The target is dihydropteroate synthase from Pseudomonadota, an enzyme of bacterial folate synthesis.

Target sequence: MTEFLESFPQLGPRPSWGRPLAGSPTVWTAALRPYGRTEPRTPATLLSKAQEARICTPRAPIAGLSMDRPRVMGILNVTPDSFSDGGDLPSVEAATRRAQDMSAAADILDIGGESTRPGADTVPTDTEIARTAPVIAAIRAAGITTPISIDTRKAAVAEAALDAGADIVNDVSAMTFDTAMAPLVAARGVPICLMHALGDPKTMQADPHYDDVVQEVATYLAGRIRAARRAGIEKRNIIVDPGIGFGKTLQHNVSLLRHLSVYHDLGQPILLGASRKRFIGTLGKAEAAKDRMPGSVAVALHGAAQGVQILRVHDVNETRQALRLHLAINEGYEDEQDA

Starting binder, a 94-residue minibinder: MTIDEIIKKLRKALPSRFAKQVEELYKLLKKAENSKDPKEVKKYSAQIYELLINIGLKNLGNKEFDKLFLDVVAVVKKIRKKNGLSSGLDDDDN

The two are predicted to dock like this:
């Protein structure tokens, strides 16, 4: 079907025959090849103007944040969840204090009132609103200006969150769950993240099957970008997410991570959310989700090396520290005044 | 610039450990230049590009090589054009 180009990310000073990935000052490619082919590769200098515009040009800012470096999205989950800190936020004051602490190292706070983890039960709309909008309002009342992303599939929840001061909609269903989502986002003119997922959260991990997960995720996301555009959502407001762990086996997740550079050919900022997931526990031999921080940071740094724009993580301070060192080591960066 | 001129400069610009790769690049360039079969030219140009990329990735920071990289690409583009082939990824029907 649609052929997507795979780039081969390199770090460090870019030679004249290299091309930046997504306008990155730090990540570039010498070559590209259609995904699924083994050899040969073509020099990046031979990209057409249309290909270069999709793959190499800077991405538009998201919620006032430039997309020229990896941005940290910190998870502030308010759901009951035995594998995260979501259900342990008993008051708006506690959530506000955590938001303040996270804002020291996170560029974006991601707030969700419904677990979208595989196997999670659905939450009534009014309950989801009650878990999220008051927290967002309190964060803003406390004077915290950090961009806030609302993690929801429901337009009514997104609307309440936006009214309360959220800036971004993070929809793991890519607007396929609630037909009111697209017109809401278009009317509000806010960024939306469109994630690939296969099947319903309760059943998605039972027996996921793909002929080629990398290709099928790319094709799906390209289709969701077109649907968003037809609904009046501006190109500059679209983020894409390959949906690590959403209807995917361990092998699927590894393949997606190995071939992340394919998604630059979608022409949009990439969000990678792999933090604390089961495949990290399996490969890293860390059974409890809370013990998966080192593996989660390693995957986040892999995303940074692939030119990903947004890293969705639980361990915000650890990830920020690792990113600072990653940039210093690979770029010889001498001036961090922009942080 | 001719193939012979580019290769002479490559031999000078690259450490001697790349001598075999430079000679293979020369052989491929001459095969592509001398071929009248567009299918052969497509095959040789693909092999040239892959070898060139691999040499370049092992020689980062070499400003003289950077210029020669672009010269090799320009020669291959000219050879392909003479054989009715496009210069880019999307223009090839393969």
């Amino acid at each position: 079907m649609t052929e997507f180009l795979e780039s081969f990310p390199q770090l460090g000073p870019r030679p004249s025959w290299g091309r930046p990935l997504a306008g990155s000052p730090t990540v570039w490619t010498a070559a590209l090849r259609p995904y699924g082919r083994t050899e040969p590769r073509t020099p990046a200098t031979l990209l057409s103007k249309a290909q270069e515009a999709r793959i190499c040009t800077p991405r538009a800012p998201i919620a006032g944040l430039s997309m020229d470096r990896p941005r940290v999205m910190g998870i502030l989950n308010v759901t009951p969840d035995s594998f995260s800190d979501g259900g342990d936020l008993p008051s708006v004051e506690a959530a506000t204090r955590r938001a303040q602490d996270m804002s020291a190292a996170a560029d974006i706070l991601d707030i969700g009132g419904e677990s979208t983890r595989p196997g999670a039960d659905t939450v009534p709309t009014d309950t989801e609103i009650a878990r999220t909008a008051p927290v967002i309002a309190a964060i803003r009342a406390a004077g915290i200006t950090t961009p806030i992303s609302i993690d929801t599939r429901k337009a009514a929840v997104a609307e309440a969150a936006l009214d309360a001061g959220a800036d971004i909609v993070n929809d793991v269903s890519a607007m396929t769950f609630d037909t009111a989502m697209a017109p809401l986002v278009a009317a509000r003119g806010v960024p939306i993240c469109l994630m690939h997922a296969l099947g319903d959260p309760k059943t998605m991990q039972a027996d996921p099957h793909y002929d080629d997960v990398v290709q099928e995720v790319a094709t799906y996301l390209a289709g969701r970008i077109r649907a968003a555009r037809r609904a009046g959502i501006e190109k500059r407001n679209i983020i894409v997410d390959p949906g690590i762990g959403f209807g995917k086996t361990l092998q699927h997740n590894v393949s997606l991570l190995r071939h992340l550079s394919v998604y630059h050919d979608l022409g949009q900022p990439i969000l990678l959310g792999a933090s604390r997931k089961r495949f990290i526990g399996t490969l890293g031999k860390a059974e409890a989700a809370k013990d998966r921080m080192p593996g989660s940071v390693a995957v986040a740094l892999h995303g940074a090396a692939q030119g990903v724009q947004i890293l969705r993580v639980h361990d915000v301070n650890e990830t920020r520290q690792a990113l600072r060192l990653h940039l210093a080591i690979n770029e010889g960066y001498e001036d961090e005044q922009d942080a | 610039m001719t193939i012979d001129e580019i290769i002479k400069k490559l031999r000078k610009a690259l450490p001697s450990r790349f001598a075999k790769q430079v000679e293979e690049l020369y052989k491929l360039l001459k095969k592509a230049e001398n071929s009248k079969d567009p299918k052969e030219v497509k095959k040789y140009s693909a092999q040239i590009y892959e070898l060139l990329i691999n040499i370049g990735l092992k020689n980062l920071g070499n400003k003289e090589f950077d210029k020669l990289f672009l010269d090799v690409v320009a020669v291959v583009k000219k050879i392909r054009k003479k054989n009715g082939l496009s210069s880019g990824l999307d223009d090839d029907d393969n």

The site lies near the start of the target sequence and consists mostly of loops. The binder's third and fourth helices and nearby loops cover the target's Trp17, Trp28 and a stretch from Pro40 to Leu46. All structures and outcomes here are computed, and none has been checked by experiment. Each candidate mutates the baseline, meaning the best binder so far.

## Candidate 1: F69L/S87A

The binder's Phe69, in helix 4, rests against the target's Trp17 and Pro43, while its loop residue Ser87 grazes target Leu46. F69L/S87A is predicted to weaken binding sharply. Leu69 keeps Trp17 but loses Pro43, and Ala87 still grazes Leu46. Leucine may be too short to bridge both rings, though the two mutations are not separated.

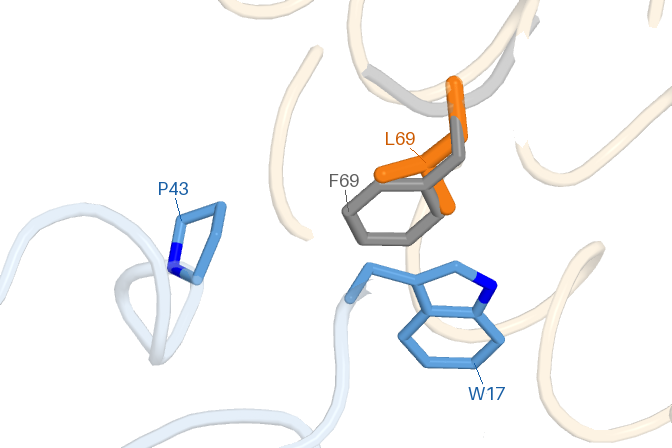
F69L beside target Trp17 and Pro43, with the old side chain gray, the new one orange and target residues blue. Throughout, dashed lines are the polar contacts of just the one model drawn; the description keeps to bonds found in a majority of the models.

## Candidate 2: L57W/F69M

Leu57, in binder helix 3, nestles among the target's Gln10, Trp17, Trp28 and Ala30, and Phe69 spans Trp17 and Pro43. The predicted effect of L57W/F69M is strongly negative. The binder cannot be placed with confidence, so its new contacts are unknown. Tryptophan could overcrowd the site, and flexible methionine could be a poor substitute for a flat ring.

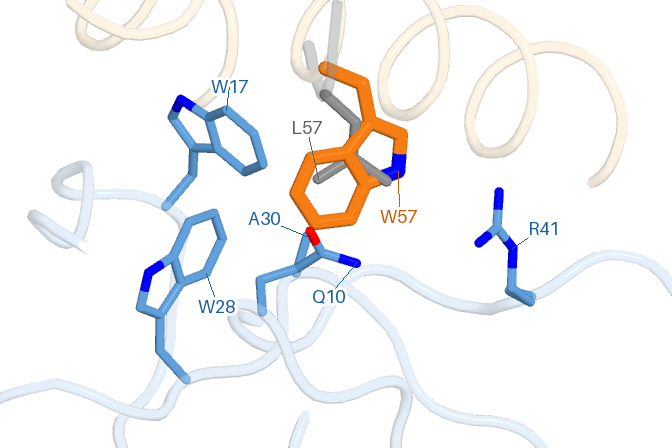
L57W with target Gln10, Trp17, Trp28, Ala30 and Arg41.

## Candidate 3: I53V/L57A

Binder Ile53 touches the target's Ala31, Arg41 and Pro43, one helical turn from where Leu57 meets the two tryptophans. I53V/L57A is predicted to diminish binding greatly. Again, no reliable pose emerges. Shortening both side chains probably hollows out the hydrophobic middle of the interface.

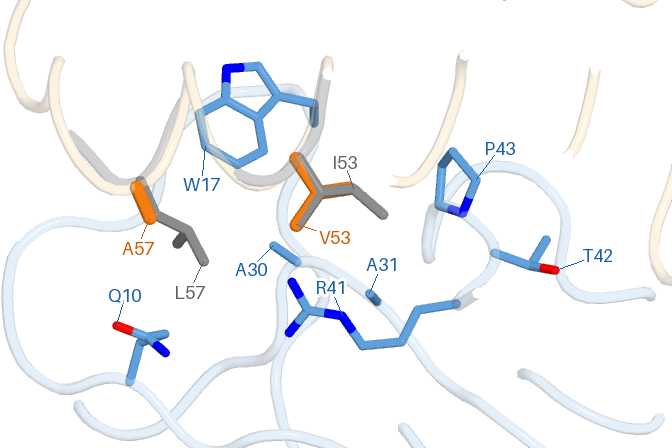
I53V/L57A laid onto the earlier design's pose, with target residues including Trp17, Ala31, Arg41 and Pro43.

## Candidate 4: D66M

Asp66, in binder helix 4, lies against target Trp17 and hydrogen-bonds to it. D66M is predicted to be neutral, so the baseline stays. Met66 gives up Trp17 for the target's Pro15, which binder Leu60 now touches too. The new nonpolar packing may offset the lost hydrogen bond.

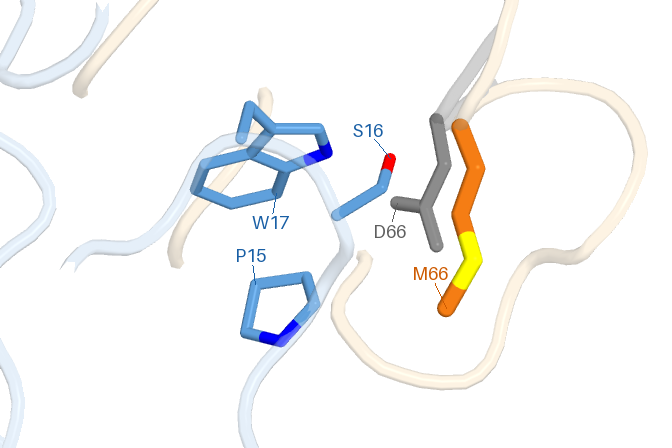
D66M near target Pro15, Ser16 and Trp17.

## Candidate 5: L89F

Leu89, in the binder's C-terminal loop, contacts the target's Leu5 and Thr42. L89F is predicted to boost binding and becomes the baseline. Phe89 keeps both partners and adds target Leu32, Leu46 and Leu47, while binder Leu60 picks up Pro15. The broader ring appears to fill a leucine-lined pocket that the old side chain only partly occupied.

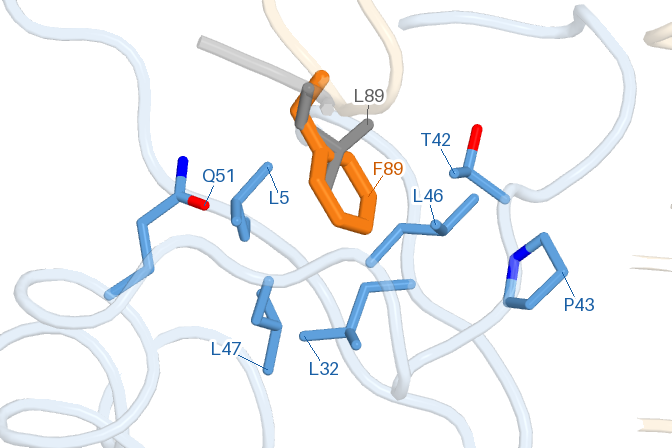
L89F among target residues including Leu5, Leu32, Thr42, Leu46 and Leu47.

## Candidate 6: F89S

The binder's Phe89 now sits among the target's Thr42 and four leucines. For F89S, the predicted effect is negative. Ser89 only brushes Thr42, and binder Val73 loses its contact with target Pro43. A small polar side chain presumably leaves the greasy pocket unfilled.

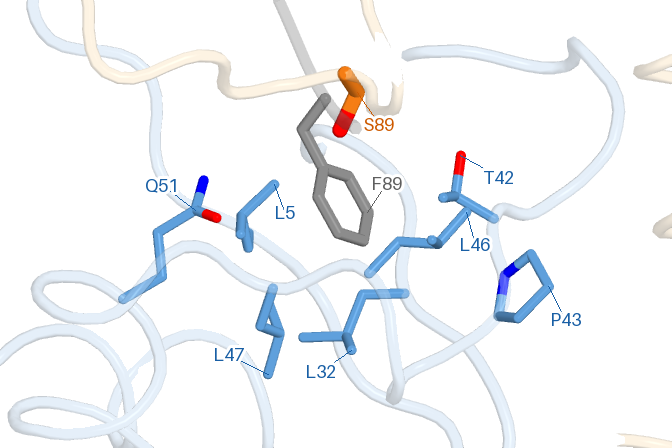
F89S with target residues including Leu5, Leu32, Thr42, Leu46 and Leu47.

## Candidate 7: L70P/K77V

In binder helix 4, Leu70 leans on target Trp17 and Lys77 on target Leu46. L70P/K77V is predicted to leave binding about the same and is not kept. Pro70 has no lasting target contact, Val77 still meets Leu46, and binder Glu50 slips off Pro40. Proline usually strains a helix, so this tolerance suggests that Leu70 contributes little, unless Val77 compensates.

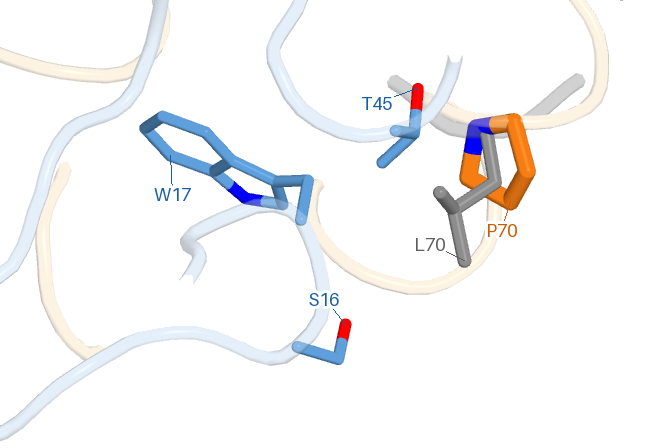
L70P near target Ser16, Trp17 and Thr45.

## Candidate 8: I53V/D92E

Binder Ile53 reaches the target's Ala31, Arg41 and Pro43, whereas Asp92, in the binder's tail, skims target Pro34. I53V/D92E is predicted to be deleterious. Val53 retains only Ala31, Glu92 has no steady partner, and binder Val73 leaves Pro43. Isoleucine's extra carbon probably supplies useful reach, although a cost from D92E cannot be excluded.

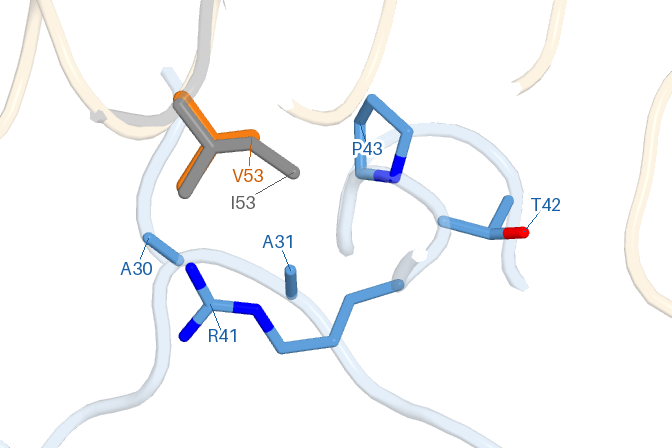
I53V beside target Ala30, Ala31, Arg41, Thr42 and Pro43.

## Candidate 9: R11K/F89D

Arg11, in binder helix 1, makes no regular contact with the target, and Phe89 occupies the leucine pocket. R11K/F89D is predicted to weaken binding severely. Lys11 also stays clear, while Asp89 loses the pocket and merely grazes target Ser48. Binder Leu60 and Val73 lose Pro15 and Pro43, respectively. F89D is the likelier cause, since burying a carboxylate among leucines is costly.

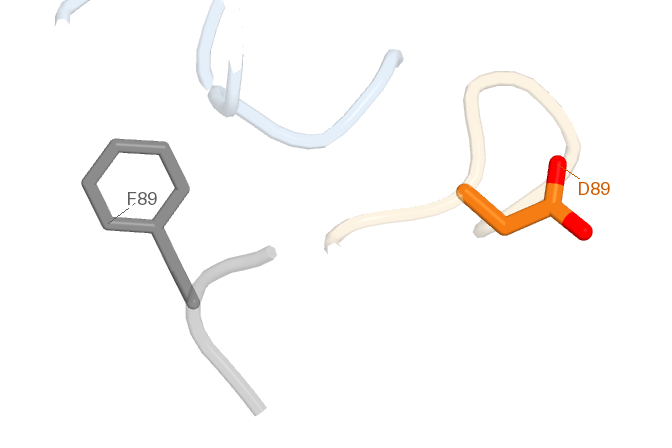
F89D with the old binder laid onto the new pose and no target residue close enough to draw.

## Candidate 10: F89Q

F89Q replaces the binder's ring between target Thr42 and the leucines with an uncharged amide. The predicted effect is negative, and large. Gln89 touches and hydrogen-bonds to Thr42 but loses all four leucines, and binder Leu60 parts from Pro15. One hydrogen bond seems a poor trade for that much hydrophobic packing.

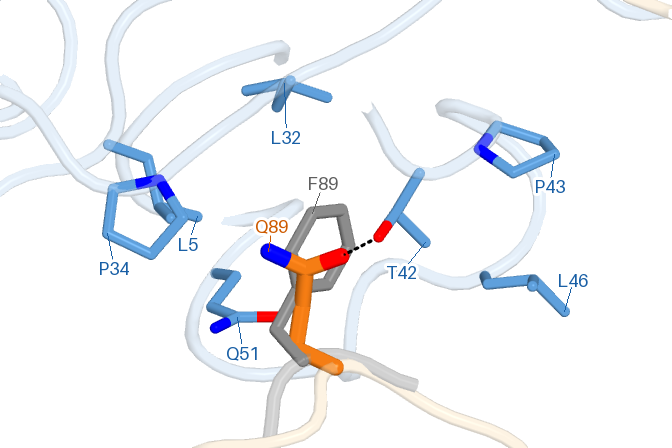
F89Q with target residues including Leu5, Leu32, Thr42 and Leu46.

## Candidate 11: L60F/D93E

Leu60, in the loop after binder helix 3, contacts the target's Pro15, Trp17 and Trp28, while the binder's Asp93 has no steady partner. L60F/D93E is predicted to be highly deleterious. Phe60 holds only Trp28, Glu93 remains unengaged, and binder Val73 loses Pro43. A rigid ring may fit this spot less well than branched leucine, though L60F is not tried alone.

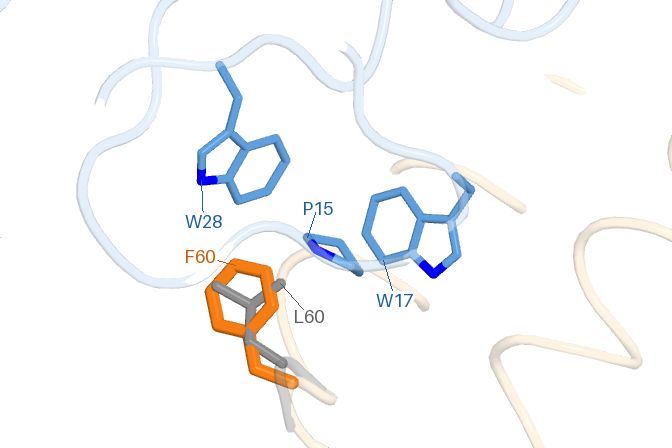
L60F beside target Pro15, Trp17 and Trp28.

## Candidate 12: E50K

Glu50, in binder helix 3, lies against target Pro40 and holds Arg41 through both a salt bridge and a hydrogen bond to its backbone. E50K is predicted to diminish binding. Lys50 makes no lasting contact, the binder's Ile53 and Asn54 both let go of Arg41, and its Leu57 loses Ala30. Putting a positive charge opposite the arginine probably loosens this whole stretch of helix.

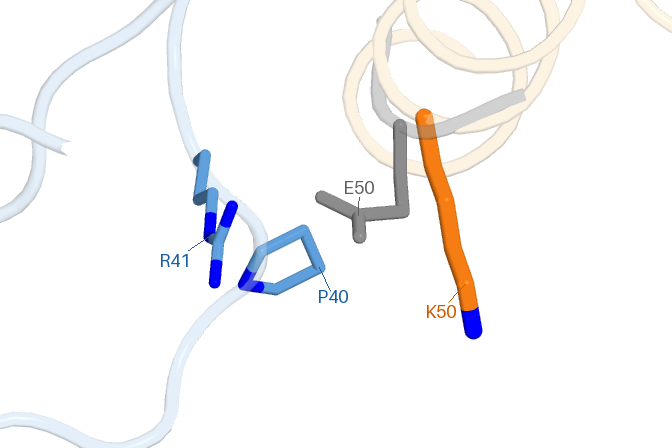
E50K with target Pro40 and Arg41.

## Candidate 13: K42R/L70H

The binder's Lys42, in helix 3, has no consistent target contact, and its Leu70 rests on target Trp17. The predicted effect of K42R/L70H is neutral, leaving the baseline in place. Arg42 is likewise unengaged, while His70 keeps Trp17 and hydrogen-bonds to target Ser16. Binder Val73 loses Pro43. The added hydrogen bond may do little more than repay the cost of burying a polar ring.

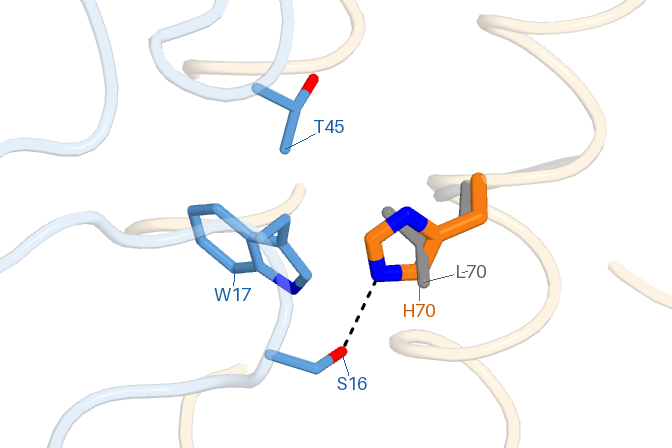
L70H near target Ser16, Trp17 and Thr45.

## Candidate 14: G88S

Binder Gly88, just before Phe89, lightly touches the target's Thr42 and Leu46. G88S is predicted to weaken binding. Ser88 brushes only Leu46, and binder Val73 loses Pro43. These small contact changes explain little, but glycine may allow a backbone turn that helps seat the neighboring ring.

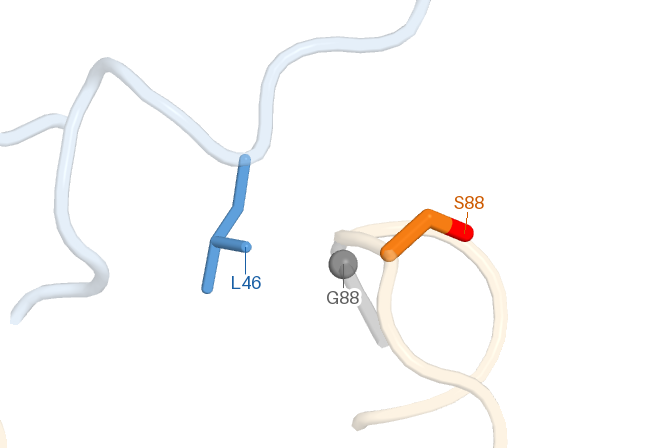
G88S next to target Leu46.

## Candidate 15: F65T/F89W

Phe65, in binder helix 4, contacts target Trp17, and Phe89 fills the leucine pocket. F65T/F89W is predicted to diminish binding substantially. Thr65 loses Trp17, yet Trp89 keeps every pocket contact and adds target Pro34, and binder Asp93 gains a salt bridge to target Arg37. More contacts need not mean a better fit. Removing Phe65 may undermine packing around Trp17, or tryptophan may be too bulky for the pocket, and this pair cannot tell us which.

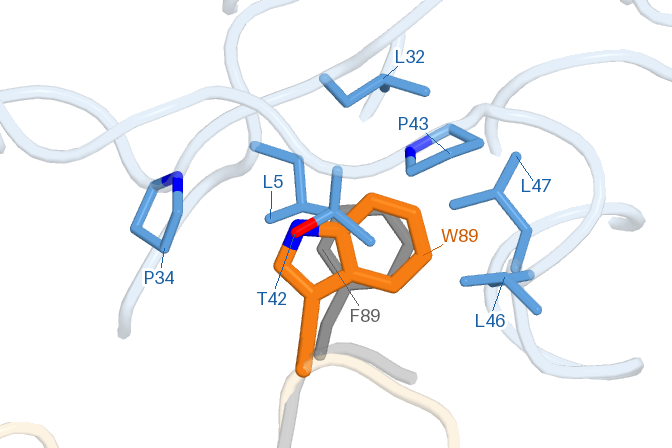
F89W among target Leu5, Leu32, Pro34, Thr42, Pro43, Leu46 and Leu47.

## Candidate 16: N54D/L70H

Asn54, in binder helix 3, hydrogen-bonds to target Arg41, and binder Leu70 sits against Trp17. N54D/L70H is predicted to strengthen binding, and both mutations enter the baseline. His70 hydrogen-bonds to target Ser16 and packs against both Ser16 and Trp17, while Asp54 has no steady contact. Binder Asp91 moves near the like-charged target Glu3, and binder Val73 loses Pro43, a loss that evidently need not be harmful.

Because L70H was predicted to be neutral alongside K42R, histidine alone cannot take the credit. Asp54 might attract Arg41 at longer range, but the contacts do not establish that.

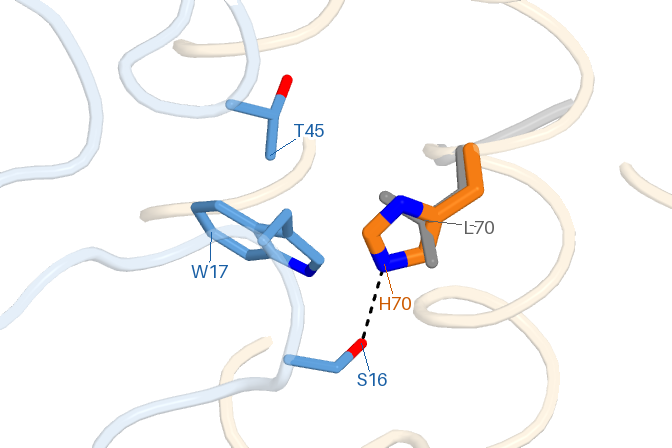
L70H with target Ser16, Trp17 and Thr45.

## Candidate 17: G56H

Gly56, in binder helix 3, makes only glancing contact with target Trp17. G56H is predicted to be strongly deleterious. No trustworthy pose is found, so the new contacts cannot be read. Glycine probably leaves room for the helix to approach the tryptophan, and a histidine ring would intrude on that space.

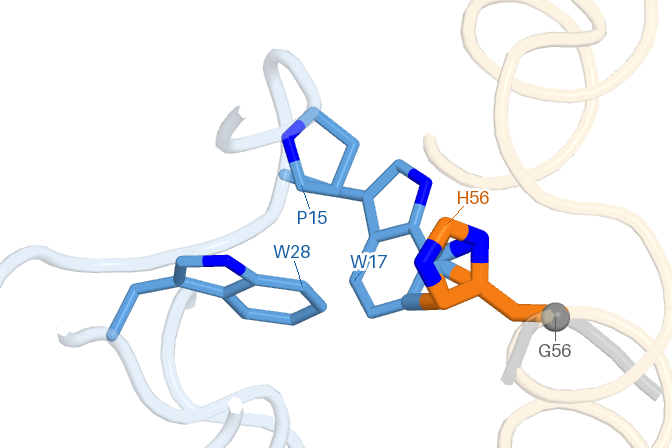
G56H near target Pro15, Trp17 and Trp28.

## What the predictions favor

The best design is candidate 16, carrying N54D/L70H/L89F. It is predicted to bind far better than the starting binder, with a confidently modelled interface.

Final binder: MTIDEIIKKLRKALPSRFAKQVEELYKLLKKAENSKDPKEVKKYSAQIYELLIDIGLKNLGNKEFDKLFHDVVAVVKKIRKKNGLSSGFDDDDN

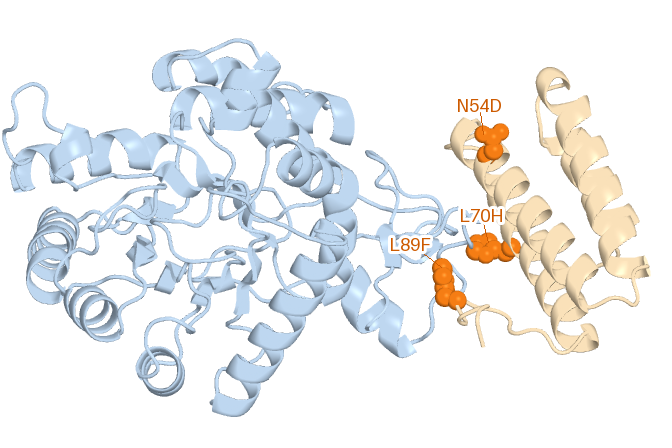
The final complex, with the target pale blue, the binder pale orange and side chains that differ from the start as orange spheres.

The predictions favor phenylalanine at binder position 89, filling the pocket formed by target Leu5, Leu32, Thr42, Leu46 and Leu47. Leucine does less well there, and polar or charged replacements fare poorly. Glycine is preferred to serine next door at 88.

Around the target's Trp17, Trp28 and Pro43, they favor closely fitted hydrophobic side chains on the binder: Ile53, Leu57, Leu60, Phe65 and Phe69, with Gly56 leaving clearance. Both larger and smaller replacements look risky, although the evidence for all but Gly56 comes from paired mutations.

Opposite target Arg41, the predictions favor an acidic side chain at binder position 50 and disfavor lysine. Asp54 and His70 are supported as a pair, with histidine offering a hydrogen bond to target Ser16. Binder positions 66, 70 and 77 appear more forgiving, so there is room to vary them while preserving the pocket ring, the hydrophobic cluster and the salt bridge.